Interviewer: A methionine lies exposed on a strand of our target, eukaryotic translation initiation factor 5A from Symbiodiniaceae, facing a 63-residue minibinder.

The target sequence is MQRNLDNEMDFERTDAGASQTYQQQAGTIKKGSYVMLKGHPCKIMEVTTFSPGKHGHAKAHMVGLDIFTGKKYEETSQTSHNMDVPVVTKTEYPLMNLNADTGAVSLLRDNGELKIDLNLPAAPAGKPTEDDAKLQADILRAFAKDLLITLNVIAACGMEKVISFSATD

The starting binder is HRFFFGRFDRESVRSSRQELRRLRRQVRQLEQQLEQSGNNWYSRRELIRRLEFIVRRWRRLRQ

Predicted starting complex, target first:
């Protein structure tokens, strides 16, 4: 399989120079937002604020799941301190082709170019979770039915992952 | 020579799906030819260029 030869002809990065993170105070972080925890881009599942002792500064304990691996990370910070927040984008792409053996996908970009740098399951740092395996199986089933498929792709910190899809006749 | 499709209206929704399916067939045919070309660098470069041309003729599914 020579999937990556298409990249030899044309480099299709649209936003390579953008900053990967910005800063936000820990006390403003809420469940469902994104934060870098232990250097990993995470979606926050829980935030607990507490004040240790009479003279201690308020602290926030944050629990999140890595966007790409699903691994849990935790961090505690004073509410007045800044935390790094990843720039997270979610993009929909029509699925043009899928290699069922490798999981490689060919996606259509908004500018009419073909995106060919992703595989299912697209977990760059780890093995697929059970949810990733189910997602791949569902996409393959829709593809075998020749449905029109749109993939939803999340991107952060130079990494990308297919997180869901829709399909229609 | 370059062709751009105009903005879709509601009566062309089925037409836009047909056009997407046509594009998809062309992409799949060219990608299959790329896979079959093996390590022939010149043939692969030409097929990639043709693929890029076909895909660029279509701009947006939802316009």
């Amino acid at each position: 399989m020579q999937r990556n030869l298409d990249n030899e002809m044309d480099f299709e990065r649209t936003d390579a120079g953008a900053s990967q993170t910005y800063q936000q105070q820990a006390g403003t972080i809420k469940k469902g937002s994104y934060v870098m925890l232990k250097g990993h881009p995470c979606k926050i599942m829980e935030v607990t604020t507490f004040s240790p002792g009479k003279h201690g500064h308020a602290k926030a304990h944050m629990v999140g799941l890595d966007i790409f691996t699903g691994k849990k990370y935790e961090e505690t910070s004073q509410t007045s301190h800044n935390m790094d927040v990843p720039v997270v984008t979610k993009t929909e792409y029509p699925l043009m082709n899928l290699n069922a053996d490798t999981g490689a996908v060919s996606l259509l970009r908004d500018n009419g170019e073909l995106k060919i740098d992703l595989n299912l399951p697209a977990a760059p740092a780890g093995k697929p979770t059970e949810d990733d395996a189910k997602l791949q199986a569902d996409i393959l089933r829709a593809f075998a039915k020749d449905l029109l498929i749109t993939l939803n792709v999340i991107a952060a910190c130079g990494m990308e992952k297919v997180i869901s899809f829709s399909a229609t006749d | 020579h370059r062709f751009f499709f105009g903005r879709f209206d509601r009566e062309s929704v089925r037409s836009s799906r047909q056009e997407l399916r046509r594009l998809r067939r062309q992409v799949r045919q060219l990608e299959q030819q790329l896979e079959q070309s093996g390590n022939n660098w010149y043939s692969r470069r030409e097929l990639i260029r043709r693929l890029e041309f076909i895909v660029r003729r279509w701009r947006r599914l939802r316009q």

How do they meet?

Designer: Two binder helices cover that methionine, Met96, and the target's Leu108, Leu114 and Leu148, while arginines reach its Asp146. These structures and all binding effects, however plausible, are computed rather than measured.

Interviewer: Each mutation goes into the best binder so far, the parent sequence. What would you expect from arginine 28 to alanine?

Designer: Weaker binding, likely. On helix 1, Arg28 hydrogen-bonds to the target's Met96 backbone, rests against Asn97 and Phe143, and pairs with Asp146. Alanine lacks that reach and charge, and no reliable bound model emerges.

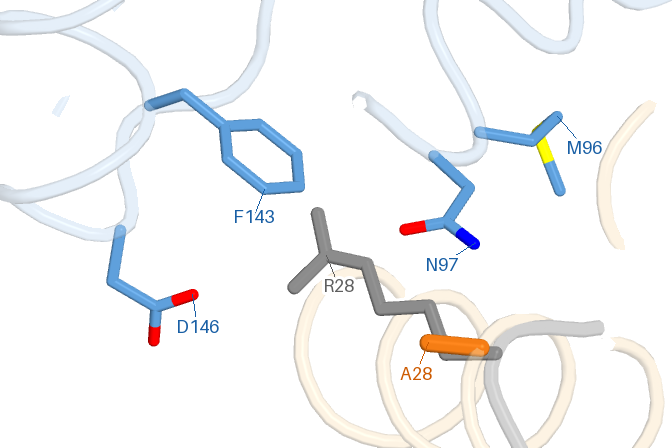
Arginine 28 to alanine, old side chain gray and new orange, with target Met96, Asn97, Phe143 and Asp146 in blue. The close-ups each come from a single predicted structure, whose polar contacts are dashed; a bond that most other predictions lack is treated as absent in the text.

Interviewer: How would you categorise arginine 21 to alanine, leucine 51 to methionine and arginine 56 to leucine together?

Designer: Strongly affinity-reducing, by prediction. The arginines form salt bridges with target Asp146 and Glu113 respectively, and Leu51 touches target Leu114. Losing both bridges may matter, but the new placement is uncertain.

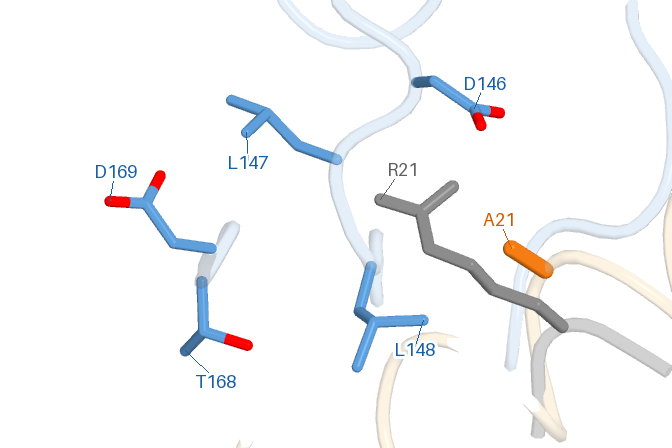
Arginine 21 to alanine, near target Asp146 and Leu148.

Interviewer: Is binding tighter or looser with leucine 20 to valine, arginine 45 to methionine and arginine 60 to tyrosine?

Designer: Much looser, as modelled, with no dependable pose. Neither arginine has a steady target contact, whereas Leu20 lies against target Met96 and Leu148, which the shorter valine may struggle to reach.

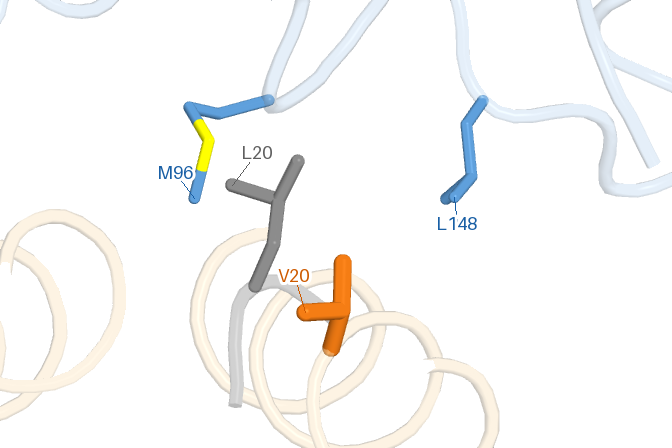
Leucine 20 to valine, beside target Met96 and Leu148.

Interviewer: What should happen with glutamate 52 to arginine?

Designer: Expect weaker binding. Neither side chain holds the target from this helix 2 position, yet binder Arg21 and Arg56 lose their salt bridges, and Val55 leaves target Leu114. The charge reversal may act indirectly.

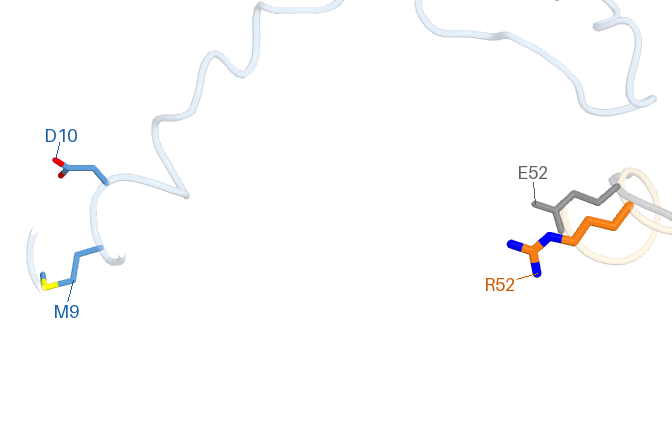
Glutamate 52 to arginine, with target Met9 and Asp10.

Interviewer: Categorise arginine 17 to serine, arginine 24 to alanine and arginine 60 to lysine.

Designer: Sharply affinity-reducing in the prediction, which finds no convincing complex. Arg17 leans on target Leu148, and Arg60 has no steady partner. Arg24 engages the target's Met96, Asp146 and Leu147 backbone, so its loss is my main suspect.

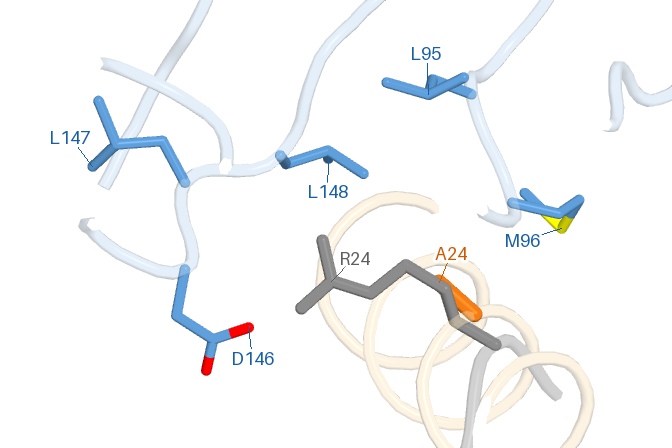
Arginine 24 to alanine, near target Met96, Asp146 and Leu147.

Interviewer: Tighter or looser with arginine 17 to phenylalanine, isoleucine 48 to glycine and arginine 60 to asparagine?

Designer: Predicted to be far looser, without a trustworthy pose. Of these, only Arg17 steadily touches the target, though glycine could also destabilise helix 2.

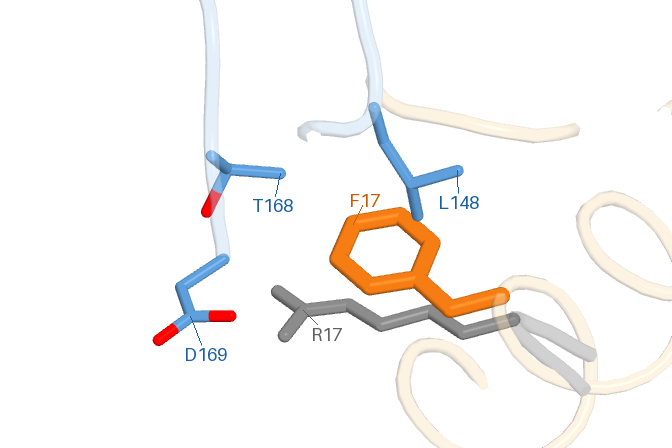
Arginine 17 to phenylalanine, near target Leu148, Thr168 and Asp169.

Interviewer: What do you anticipate from arginine 28 to phenylalanine, asparagine 39 to serine and arginine 62 to histidine?

Designer: Expect much weaker binding. Phenylalanine cannot reproduce Arg28's polar bonds, while Asn39, in a loop, and Arg62 have no steady target contacts to lose. With the placement unresolved, the cause stays uncertain.

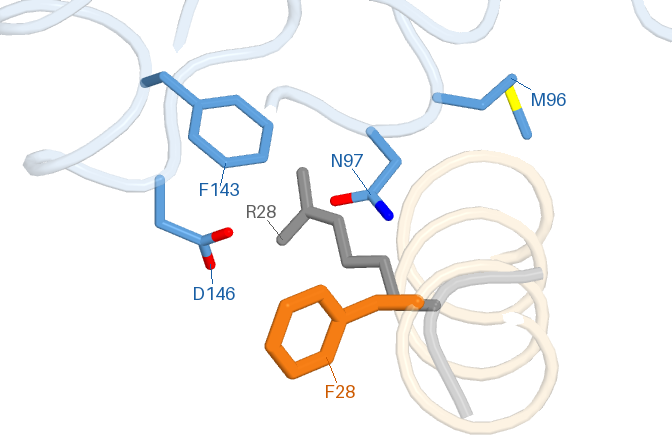
Arginine 28 to phenylalanine, near target Asn97, Phe143 and Asp146.

Interviewer: Which category fits leucine 23 to isoleucine?

Designer: Roughly affinity-neutral, as computed. Leu23 rests on target Met96, which isoleucine only grazes, and binder Arg56 loses its bridge to target Glu113. Both contacts seem dispensable here. The parent sequence is still the starting one.

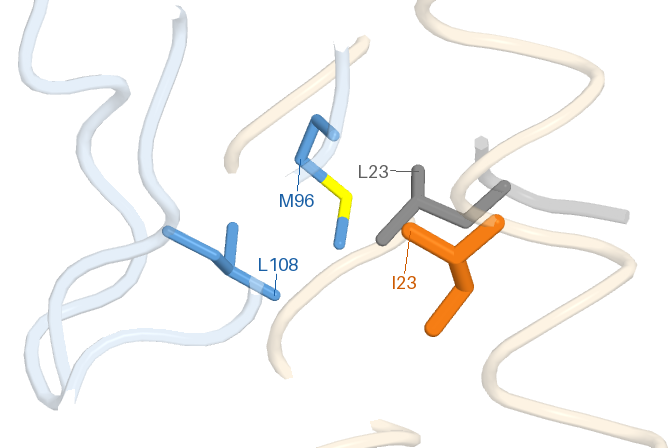
Leucine 23 to isoleucine, with target Met96 and Leu108.

Interviewer: Does tryptophan 58 to phenylalanine bind more tightly or loosely?

Designer: More tightly, by prediction, so it becomes the parent sequence. On helix 2, tryptophan touches target Leu108, while phenylalanine also reaches Met96. The smaller ring may let the helices settle differently: the pose shifts, binder Leu20 and Leu23 leave Met96, and Arg24 gains target Phe143.

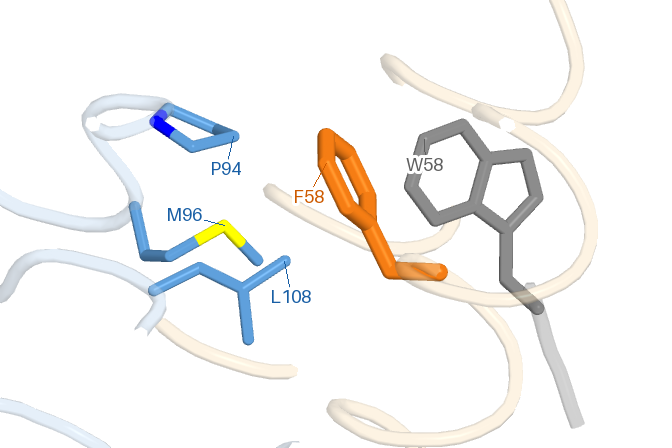
Tryptophan 58 to phenylalanine, with the old binder overlaid on the new pose, near target Pro94, Met96 and Leu108.

Interviewer: What would arginine 22 to proline, glutamate 31 to leucine and valine 55 to isoleucine do?

Designer: Expect roughly unchanged binding, so they are not kept. Position 31 trades hydrogen bonds with target Asn97 and Ser106 for packing against Asn97 and Leu114. Ile55 adds target Gly112, but binder Leu51 loses Leu114. Proline has no steady contact and may strain helix 1, so gains and losses could cancel.

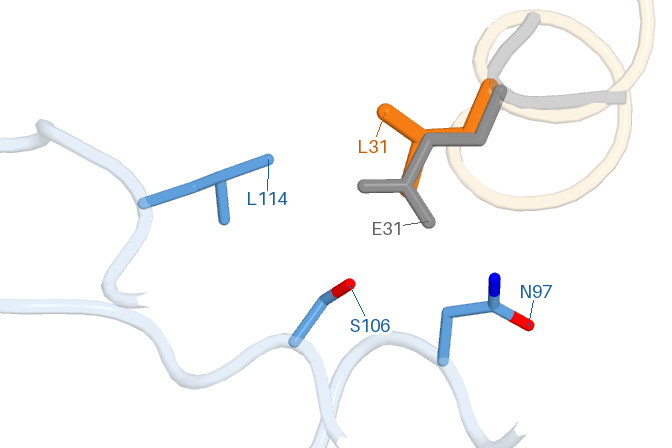
Glutamate 31 to leucine, near target Asn97, Ser106 and Leu114.

Interviewer: Classify leucine 51 to methionine, isoleucine 54 to alanine and arginine 59 to asparagine.

Designer: Affinity-enhancing in the model, and all three carry forward. Met51 keeps target Leu114, and position 54 stays off the interface. Asn59 retains the target's Leu108 and Asp110 backbone, exchanging Asn111 for Gly112. Binder Arg62 gains Leu108 and a bridge to Asp110, perhaps because its neighbour is now smaller and neutral, but no single mutation can take the credit.

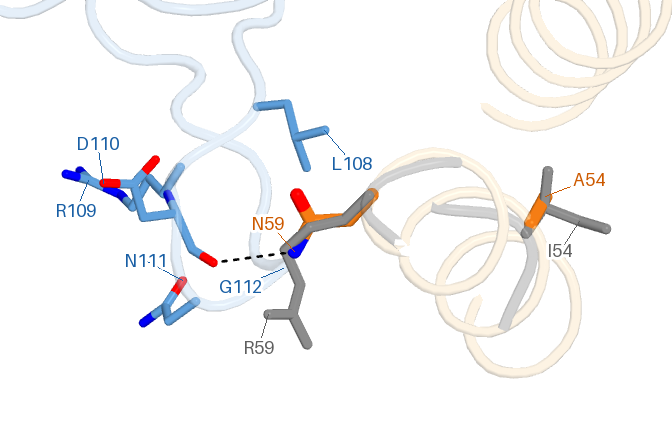
Arginine 59 to asparagine and isoleucine 54 to alanine, with target Leu108 through Gly112.

Interviewer: Tighter or looser with phenylalanine 58 to tryptophan, asparagine 59 to leucine and arginine 62 to methionine?

Designer: Far looser, as predicted, in a shifted pose. Tryptophan keeps target Leu108 but loses Pro94 and Met96, consistent with the earlier preference for phenylalanine. Leu59 merely brushes the target's loop, and Met62 loses arginine's contacts, including the bridge to target Asp110.

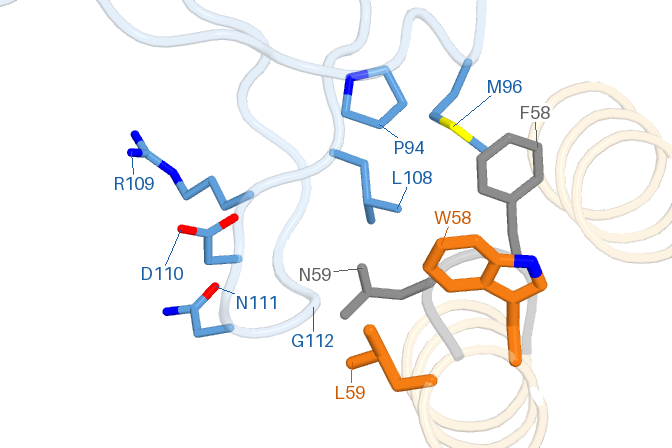
Asparagine 59 to leucine and phenylalanine 58 to tryptophan, near target Pro94, Met96, Leu108 and Asp110.

Interviewer: What would you expect from arginine 24 to lysine, valine 27 to asparagine and phenylalanine 58 to isoleucine?

Designer: I expect much weaker binding, and no pose is reliable. All three parent residues touch target Met96. Lysine offers fewer hydrogen bonds, asparagine is polar and isoleucine lacks the ring, so each could contribute.

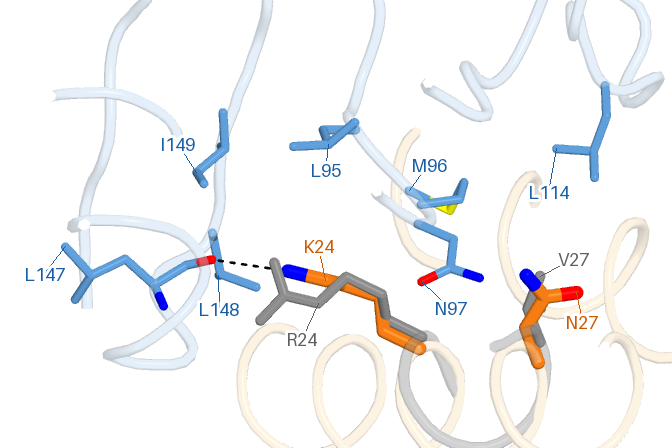
Arginine 24 to lysine and valine 27 to asparagine, near target Met96, Leu114 and Leu147.

Interviewer: Categorise arginine 28 to alanine, glutamate 31 to leucine and asparagine 59 to leucine.

Designer: Predicted affinity-enhancing, giving a new parent sequence. Ala28 keeps target Asn97 but releases Phe143. Leu31 and Leu59 give up hydrogen bonds and lie against target Leu114 and Leu108 respectively, while Arg24 moves its backbone bonding to target Met96. Alanine alone hurts the starting design, but here Arg28 has already lost its polar bonds, which may make it cheaper to replace.

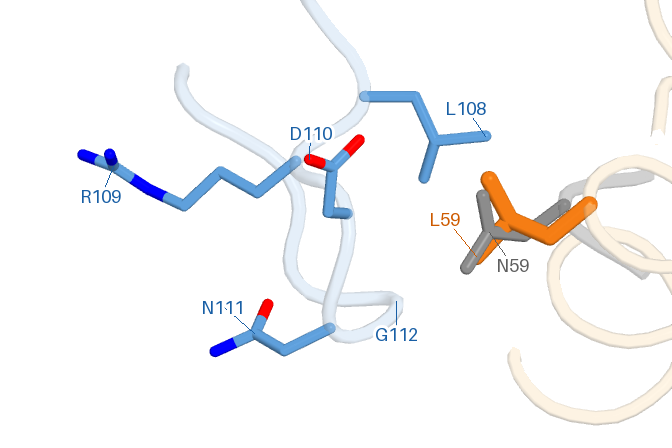
Asparagine 59 to leucine, beside target Leu108 through Gly112.

Interviewer: Is the design with arginine 21 to tyrosine, leucine 31 to proline and arginine 62 to valine tighter or looser?

Designer: Much looser, by prediction, with no credible placement. In the parent sequence, Arg21 touches target Asp146 and Leu148, Leu31 covers Leu114, and Arg62 meets Pro94. All those contacts are at risk, and proline may distort helix 1.

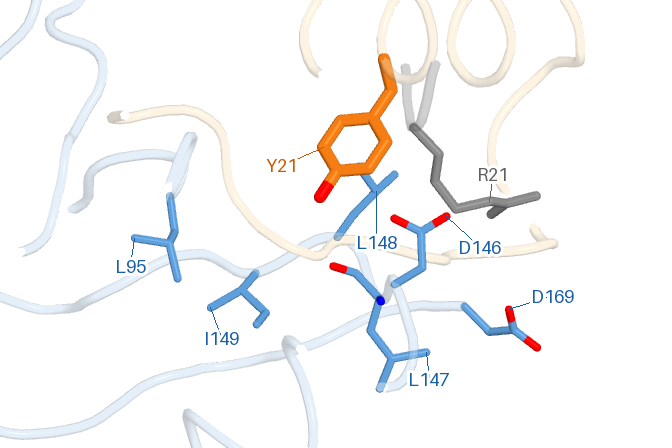
Arginine 21 to tyrosine, overlaid on the earlier design's pose, near target Asp146 and Leu148.

Interviewer: What should follow from alanine 28 to tyrosine?

Designer: Expect weaker binding. Both touch target Asn97, but binder Met51 loses target Leu114. The bulky ring may disturb the fit, though the local contacts don't explain it.

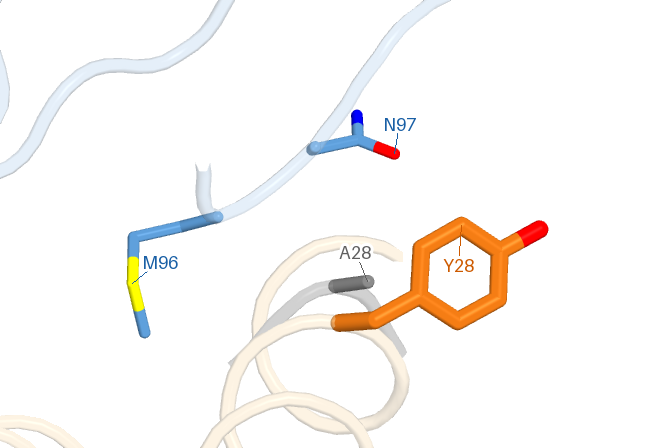
Alanine 28 to tyrosine, beside target Met96 and Asn97.

Interviewer: Which design comes out best?

Designer: The one carrying Ala28, Leu31, Met51, Ala54, Phe58 and Leu59. It has a confidently modelled interface and is predicted to bind far better than the start.

Its sequence is HRFFFGRFDRESVRSSRQELRRLRRQVAQLLQQLEQSGNNWYSRRELIRRMEFAVRRFLRLRQ

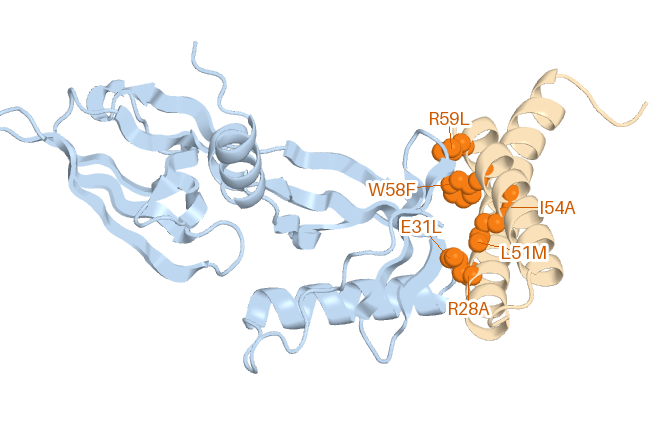
The whole final complex, target pale blue and binder pale orange, with side chains that differ from the start as orange spheres.

Interviewer: So what does this target want?

Designer: The predictions favor nonpolar cover for its strands, with arginines beside its Asp146. Binder Phe58, the only gain traced to one mutation, spans target Pro94, Met96 and Leu108. Val27 also covers Met96, Leu31 and Met51 meet target Leu114, and Val55 and Leu59 meet Leu108. On helix 1, Arg24 and Arg25 pair with target Asp146, while Leu20 and Arg21 lie against its Leu148.

They disfavor tryptophan at binder position 58, aromatic rings at 28 and arginine at 52. Replacing Arg21 or Arg24 also looks risky, though that evidence comes from combined mutations. Context matters too: Ala28 and Leu59 each appear in both a poorer design and the best one.